Designing a minibinder against TsaE

The surface that the binder covered on its target combined a helical stretch, parts of beta strands and several loops, with hydrophobic side chains lying among acidic ones. The target was the tRNA threonylcarbamoyladenosine biosynthesis protein TsaE from a Candidatus Saccharibacteria bacterium, and the binder was a helical protein of 64 residues. All structures and changes in binding described here were computed, and none was measured.

Target sequence: MKQLIAKQLESLNQEQTINIAKSIGFKLQGGECIELIGDIGSGKTTFVRGLAKGAGSSDHISSPTFTISKIYETPNFKIAHFDFYRLHEAGMIDHEIEEAVHDKETVIVVEWSDIVQHVLPKERLTINISSTAENKRFMKFQTPENLSYLLESL

Starting binder: QSMYEYFTENGTVREVILMMYRFLKAAGEEYDRLGIEGESFEEYARRVFEENYIKIAEEFLASQ

Predicted complex (target, then binder):
């Protein structure tokens, strides 16, 4: 008996990547933790925007280029996206972001450097996105059983 | 008492995020203050974290 549920998908273009992400976003209940893995340019930011839209986020999404985190508002919860490779460049986390993380209903999306992988909790959805061609992506999804509902529409 | 064992068994992603945020912020300030040469911030932060992660985790937990 394995501990993880896994699915694999291929996306042929950005629209399919957004639609796959929207399908997962539609299933978010609040409080989930999602790990994104992929090289620069693999479509991680596009994926997060799709998640947010699937959860009902408006078109008022902004992505500050100088911060390690970005907050997406949805009708039921916030989605907080962290990119830990940018902490030094941003200089500061603001009070708004710490408050969002403390809110147990906030959905966390995180991109790690490898220094934290030894401490990552098991209760998360892991999404690995790799480029197979210029606009094509291979996506691997892994969850524990209690988060498998996130993958039901895939 | 391994930090790895604690967080993989009992921790939350939120706790890891807060701990890592606070560690990296403090490390960035110290890195800038020391004027370190020949080592990037990522190299410095990795070295400091790997050498001190138990203490970092203990200080984080004490602050909660």
């Amino acid at each position: 008996m394995k501990q993880l549920i896994a699915k694999q998908l291929e996306s042929l273009n950005q629209e399919q990547t957004i639609n796959i992400a929207k399908s997962i976003g539609f299933k978010l209940q609040g409080g989930e933790c999602i790990e994104l893995i992929g090289d620069i340019g693999s479509g991680k930011t596009t994926f997060v925007r799709g998640l947010a839209k699937g959860a009902g986020s408006s078109d008022h999404i902004s992505s500050p280029t100088f911060t390690i985190s970005k907050i997406y508002e949805t009708p039921n919860f916030k989605i907080a996206h962290f990119d830990f490779y940018r902490l030094h460049e941003a200089g500061m986390i603001d009070h708004e972001i710490e408050e969002a993380v403390h809110d147990k209903e906030t959905v966390i999306v995180v991109e790690w450097s490898d220094i934290v992988q030894h401490v990552l909790p098991k209760e998360r959805l892991t999404i690995n996105i790799s480029s197979t061609a210029e606009n094509k992506r291979f996506m691997k999804f892994q969850t524990p059983e209690n988060l498998s509902y996130l993958l039901e529409s895939l | 008492q391994s930090m790895y064992e604690y967080f993989t068994e009992n921790g939350t992603v939120r706790e890891v995020i807060l701990m890592m945020y606070r560690f990296l912020k403090a490390a960035g300030e110290e890195y800038d203050r020391l004027g370190i040469e020949g080592e990037s911030f990522e190299e410095y932060a990795r070295r400091v974290f790997e050498e001190n992660y138990i203490k970092i985790a203990e200080e984080f937990l004490a602050s909660q």

Each round edited the parent, meaning the best design so far, and was compared with it. The starting binder could not be placed reliably on the target, so its residues had no assignable contacts.

Round 1. R14T shortened an arginine in the binder's second helix, which had no known partner. Predicted binding was essentially unchanged. The model remained too uncertain to show what Thr14 touched, and the parent stayed.

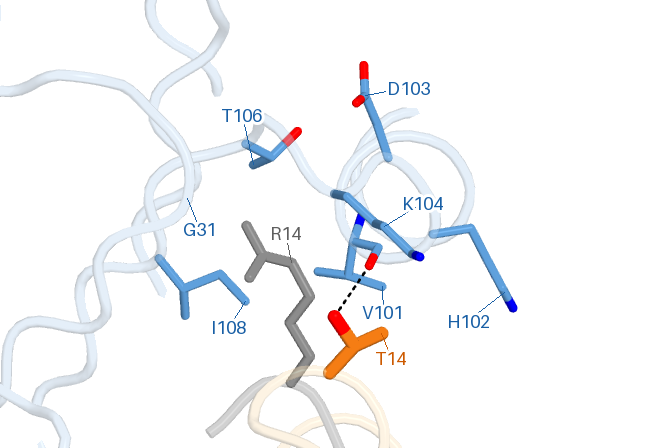
R14T near the target's Val101, Asp103 and Thr106, with the old side chain gray, the new one orange and target residues blue. Only one of the repeated predictions is pictured each time, with dashes for its possible hydrogen bonds; the text counts only contacts that most of the models share.

Round 2. F7L, R14F and I17Y changed the first two helices, at positions whose contacts were unknown. The combination was predicted to diminish binding and was dropped. With no dependable placement, there were no contacts to explain why.

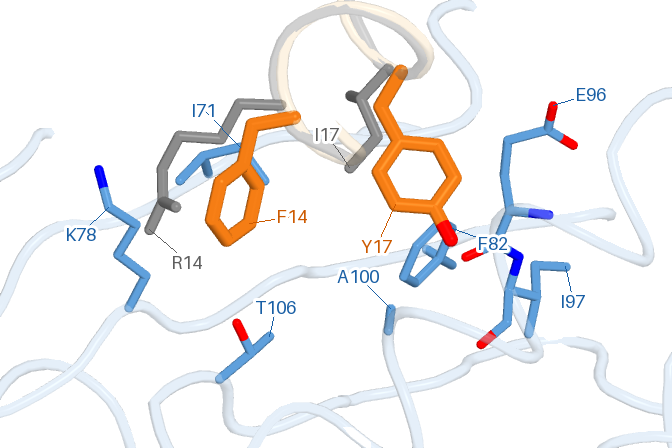
R14F and I17Y near the target's Phe82, Ile97 and Ala100, with the old binder laid onto the new pose.

Round 3. I17V trimmed a methyl group from the binder's Ile17, still without defined neighbors. The edit was computed to be neutral and was not kept. Val17 did settle against the target's Phe82, Phe84 and Trp112, but reaching this aromatic patch brought no clear gain.

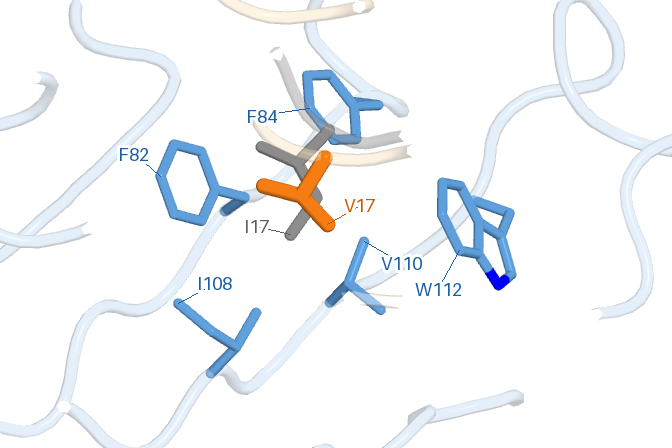
I17V with the target's Phe82, Phe84 and Trp112.

Round 4. R14Y and Y21M in the second helix came with E42L in the third; none of the old residues had established contacts. Predicted affinity was lower, and the parent stood. The variant's position was also uncertain, leaving the cause unresolved.

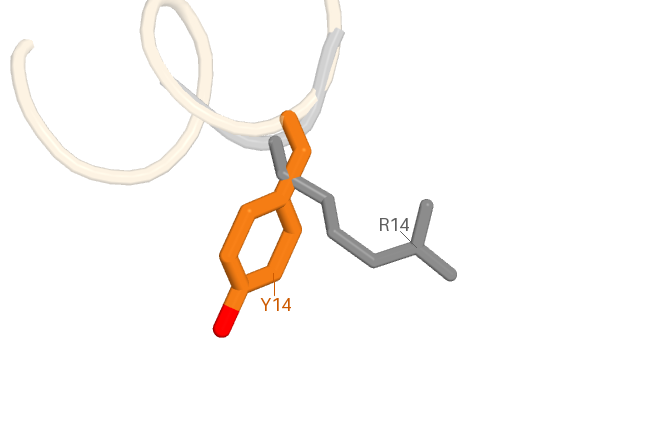
R14Y, with the old binder laid onto the new pose and no target residue close enough to draw.

Round 5. R14K replaced the binder's Arg14, its partners still unknown, with another long, positive side chain. Predicted binding hardly moved, so arginine remained. Lys14 lay against the target's Cys33, Val101 and Ile108 and hydrogen-bonded to the backbone of Asp103 and Thr106, suggesting a site able to receive a cationic group.

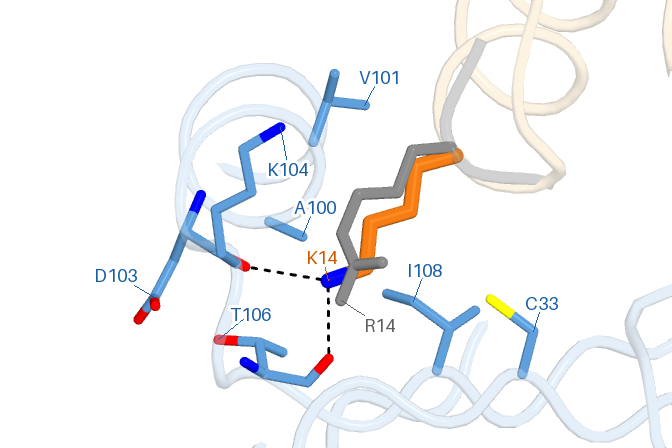
R14K with the target's Cys33, Val101, Asp103, Thr106 and Ile108.

Round 6. L18V, Y21R and E42F altered the second and third helices, again at residues without assigned contacts. This design was predicted to bind worse and was discarded. It docked too uncertainly to offer a structural reason.

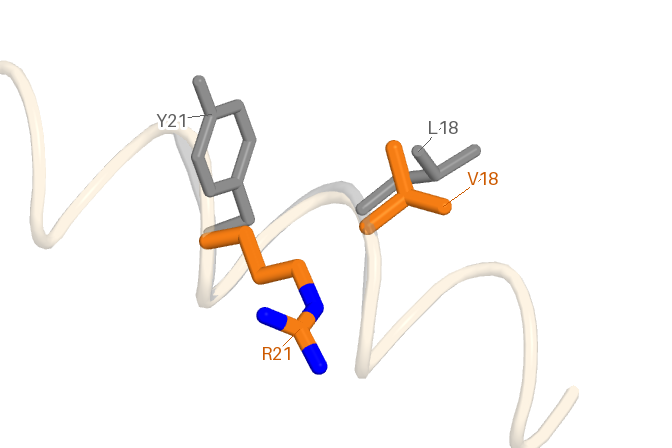
Y21R and L18V, with the old binder laid onto the new pose and no target residue within drawing range.

Round 7. E42S exchanged a third-helix glutamate, with no known partner, for a small polar residue. Predicted binding was far stronger, and this design became the parent. It now had a defined position, yet Ser42 only grazed the target's Ser113, too little to explain the gain. Perhaps a small, uncharged residue let the helix approach the loop bearing the target's Asp114. Leucine and phenylalanine had also removed the charge, but were bulkier and came with other edits.

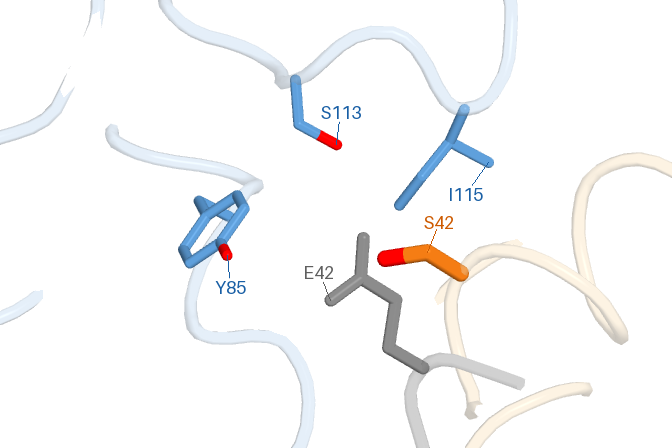
E42S with the target's Tyr85, Ser113 and Ile115.

Round 8. G11W, Y21E and S42N were made together. The binder's Gly11, in a loop, had brushed the target's Pro121, and Ser42 had brushed Ser113. Tyr21 had packed against the target's Phe84, Ile93, Asp94 and Ile97, hydrogen-bonding to both the side chain and backbone of Asp94. The set was computed to be unfavorable and was rejected. Trp11 and Asn42 made only glancing contacts, while Glu21 lay against the target's Ile68 and Ile93 without those hydrogen bonds. An acid probably suited this greasy, acid-rimmed site poorly, though the edit was not isolated.

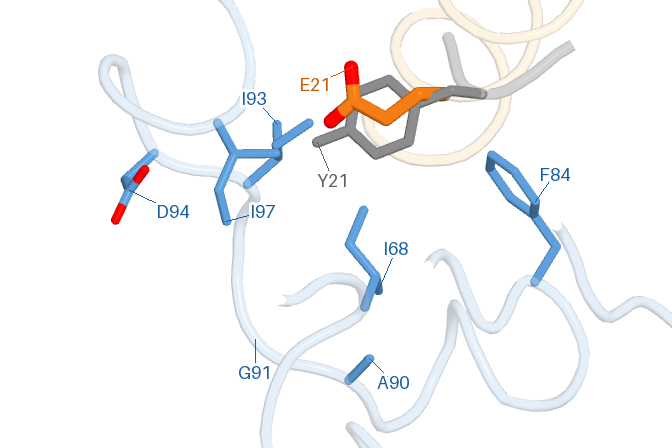
Y21E with the target's Ile68, Phe84, Ile93, Asp94 and Ile97.

Round 9. Y21H, R22K and A45S changed the tyrosine bonded to the target's Asp94, an arginine salt-bridged to its Glu98, and an alanine skimming its Ile115. Predicted binding was weaker, and the parent was retained. His21 still bonded to the Asp94 side chain but lost its backbone, along with Phe84 and Ile93. Lys22 found no lasting partner, and Ser45 still skimmed Ile115. The smaller ring or the lost salt bridge could each have contributed.

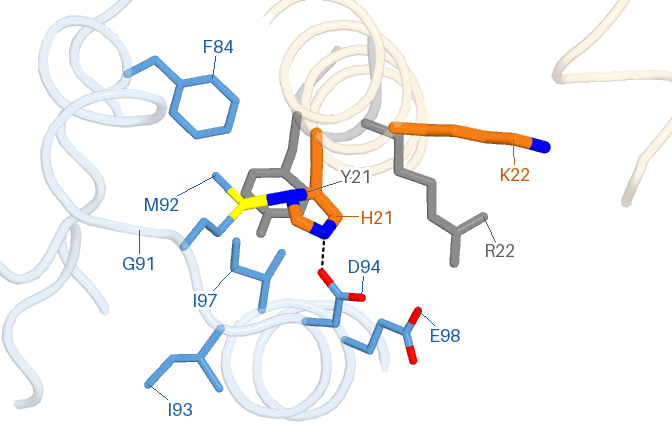
Y21H and R22K with the target's Phe84, Ile93, Asp94, Ile97 and Glu98.

Round 10. G11F, A26S and E43S involved the loop glycine that brushed the target's Pro121 and two helical residues with no persistent target contact. Together they were predicted to boost binding, and all were carried forward. Phe11 still only brushed Pro121, and neither serine engaged the target, so contacts did not account for the gain. An effect on the binder's own shape or charge was possible.

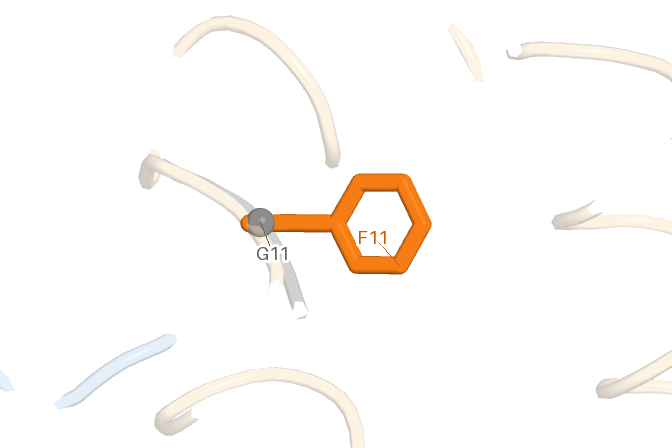
G11F, with no target residue close enough to draw.

Round 11. V48K put a charge on the third helix, where the binder's Val48 had made no sustained contact with the target. Predicted affinity stayed about level, and valine was kept. Lys48 also stayed clear of the target, which probably explained the indifference.

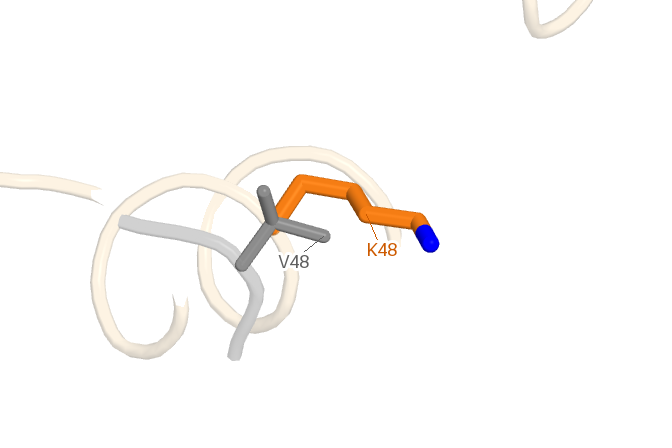
V48K, with no target residue within drawing range.

Round 12. Y4E and T8A in the first helix accompanied E51N in the third. The binder's Tyr4 had lightly touched the target's His118, Leu120, Lys122 and Arg124, Thr8 had rested on Pro121 and Lys122, and Glu51 had no regular partner. The result was no appreciable change in predicted binding, so the parent continued. Glu4 packed against the target's His118, Ala8 only grazed Pro121, and Asn51 remained unengaged. A small gain and a small loss may have canceled.

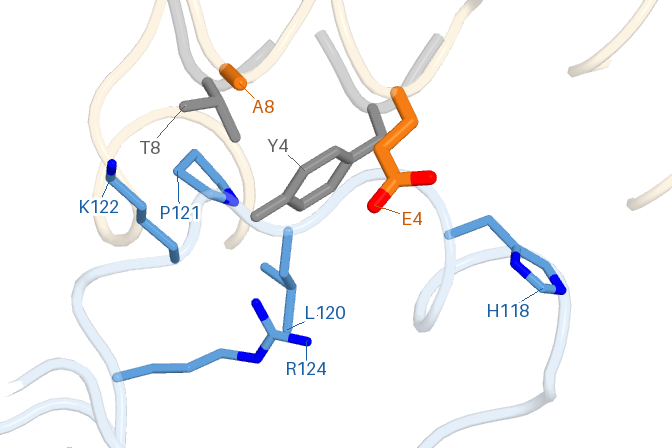
Y4E and T8A with the target's His118, Pro121 and Lys122.

Round 13. F7R, R14H and Y21Q replaced the phenylalanine on the target's Val119, the tyrosine at its Asp94, and the binder's Arg14. That arginine had hydrogen-bonded to the backbone of the target's Gly31, Ala100, Val101, Asp103 and Thr106 while lying against Cys33 and Ile108. Predicted affinity was far lower, and the edits were discarded. The binder no longer had a reliable position, plausibly because several anchors went at once, although their shares could not be separated.

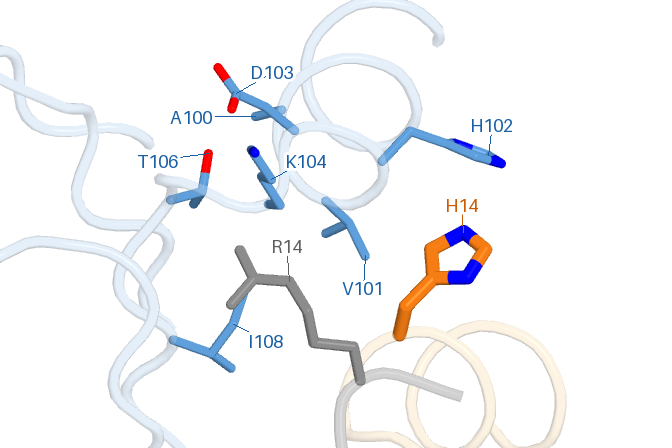
R14H near the target's Ala100, Val101, Asp103 and Thr106.

Round 14. Y21L alone replaced the tyrosine that bonded to the target's Asp94 and packed among Phe84, Leu87, Ile93 and Ile97. It was computed to be strongly unfavorable and was not adopted. Leu21 touched the target's Phe82, Phe84 and Ile93 but could not hydrogen-bond through its side chain. The binder's Lys25 also lost its salt bridge to Asp94, and Met20 its packing on the target's Trp112. Hydrophobicity alone apparently did not satisfy this site.

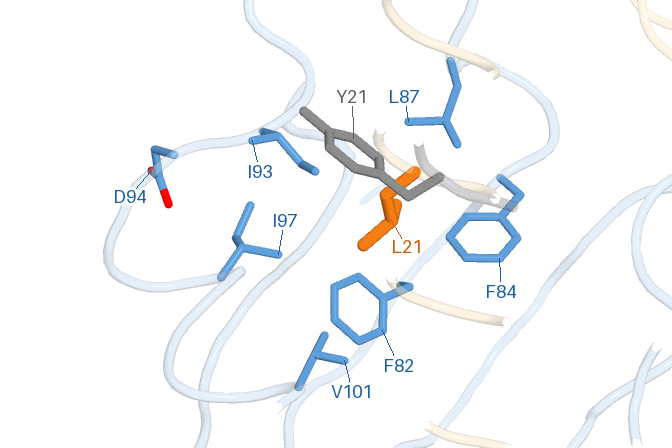
Y21L with the target's Phe82, Phe84, Ile93, Asp94 and Ile97.

Round 15. F7Y, V16L and Y21I changed the same tyrosine plus the binder's Phe7, on the target's Val119, and Val16, on its Val119, Leu120 and Pro121. The variant was predicted to bind much worse, leaving the parent in place. Tyr7 kept Val119, Leu16 lay against the target's Trp112 and Val119, and Ile21 met its Phe82, Ile93 and Glu98. The bonds from binder positions 21 and 25 to Asp94 vanished again, making Y21I a likely contributor.

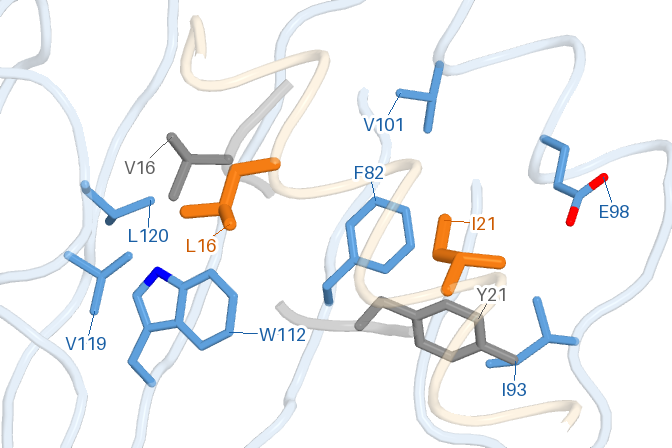
Y21I and V16L with the target's Phe82, Ile93, Glu98, Trp112 and Val119.

Round 16. Y21M, by itself, put a flexible side chain in place of the ring bonded to the target's Asp94. Predicted binding was weaker, and tyrosine stayed. Met21 reached the target's Phe82, Ile97, Glu98 and Val101, while the binder's Lys25 lost Asp94 and its Leu24 lost Leu87. Flexibility may have made methionine less costly than leucine, but neither offered a broad ring tipped with a hydroxyl.

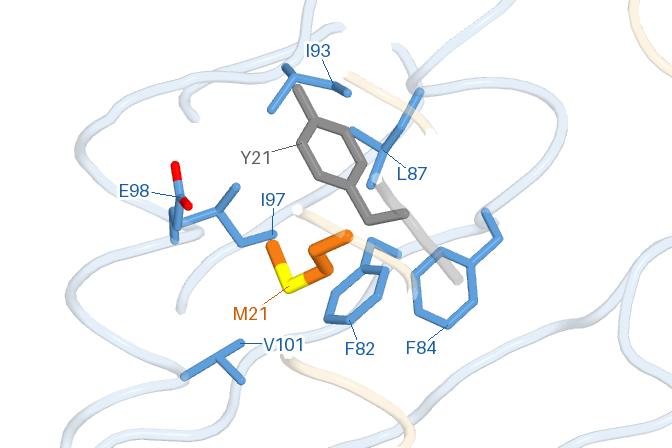
Y21M with the target's Phe82, Ile97, Glu98 and Val101.

Round 17. Y4E, G28K and S40D replaced the tyrosine lightly touching the target's His118 and nearby loop residues, a second-helix glycine grazing its His88, and a loop serine without a stable partner. Predicted affinity was higher, and all three were kept. Glu4 packed on His118 and made a backbone-to-backbone hydrogen bond with it, Lys28 rested on the target's Leu87, and Asp40 remained free. The binder's Tyr21 and Lys25 gained the target's Ala90, though Tyr21 left Leu87 and the binder's Phe41 left His88. Closer seating at both edges may have helped, but no edit could be credited alone.

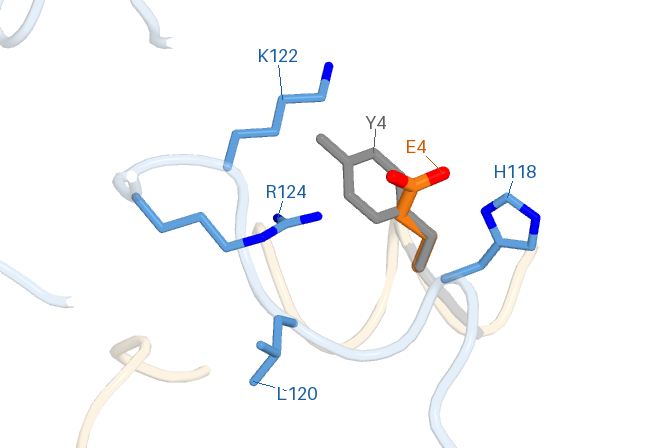
Y4E with the target's His118, Leu120, Lys122 and Arg124.

The design from round 17 was the best overall, carrying Y4E, G11F, A26S, G28K, S40D, E42S and E43S. Its modeled interface was confident, and its predicted binding was far stronger than at the start.

Final binder: QSMEEYFTENFTVREVILMMYRFLKSAKEEYDRLGIEGEDFSSYARRVFEENYIKIAEEFLASQ

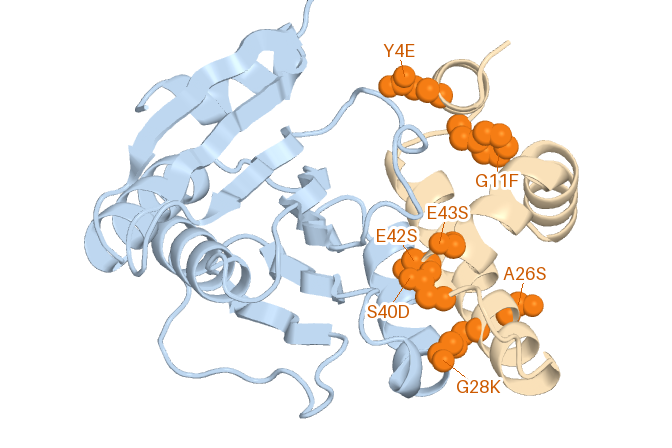
The final complex, with the target pale blue, the binder pale orange and side chains that differ from the start as orange spheres.

On this target, the predictions favored tyrosine at binder position 21, its ring against the target's Phe84, Ile93 and Ile97 and its hydroxyl available to Asp94. Every design that replaced it fared worse, with leucine and methionine tested alone. They also favored a small, uncharged residue at binder position 42, beside the target's Ile115. The binder's Arg14 supplied a long hydrogen-bond donor to the target's backbone around Ala100 to Thr106, although it was never edited alone once the binder had a defined position.

The remaining preferences rested mainly on modeled contacts. Hydrophobic binder residues at 7, 13, 16, 17, 18, 20, 24, 41, 45 and 49 covered the target's Leu87, Val101, Val110, Trp112, Ile115, Val119 and Pro121. Around them, the binder's Arg22, Lys25 and Arg46 paired with the target's Glu98, Asp94 and Asp114, respectively. The predictions argued against glutamate at binder position 42, against a purely nonpolar side chain at 21, and against replacing several anchoring residues at once.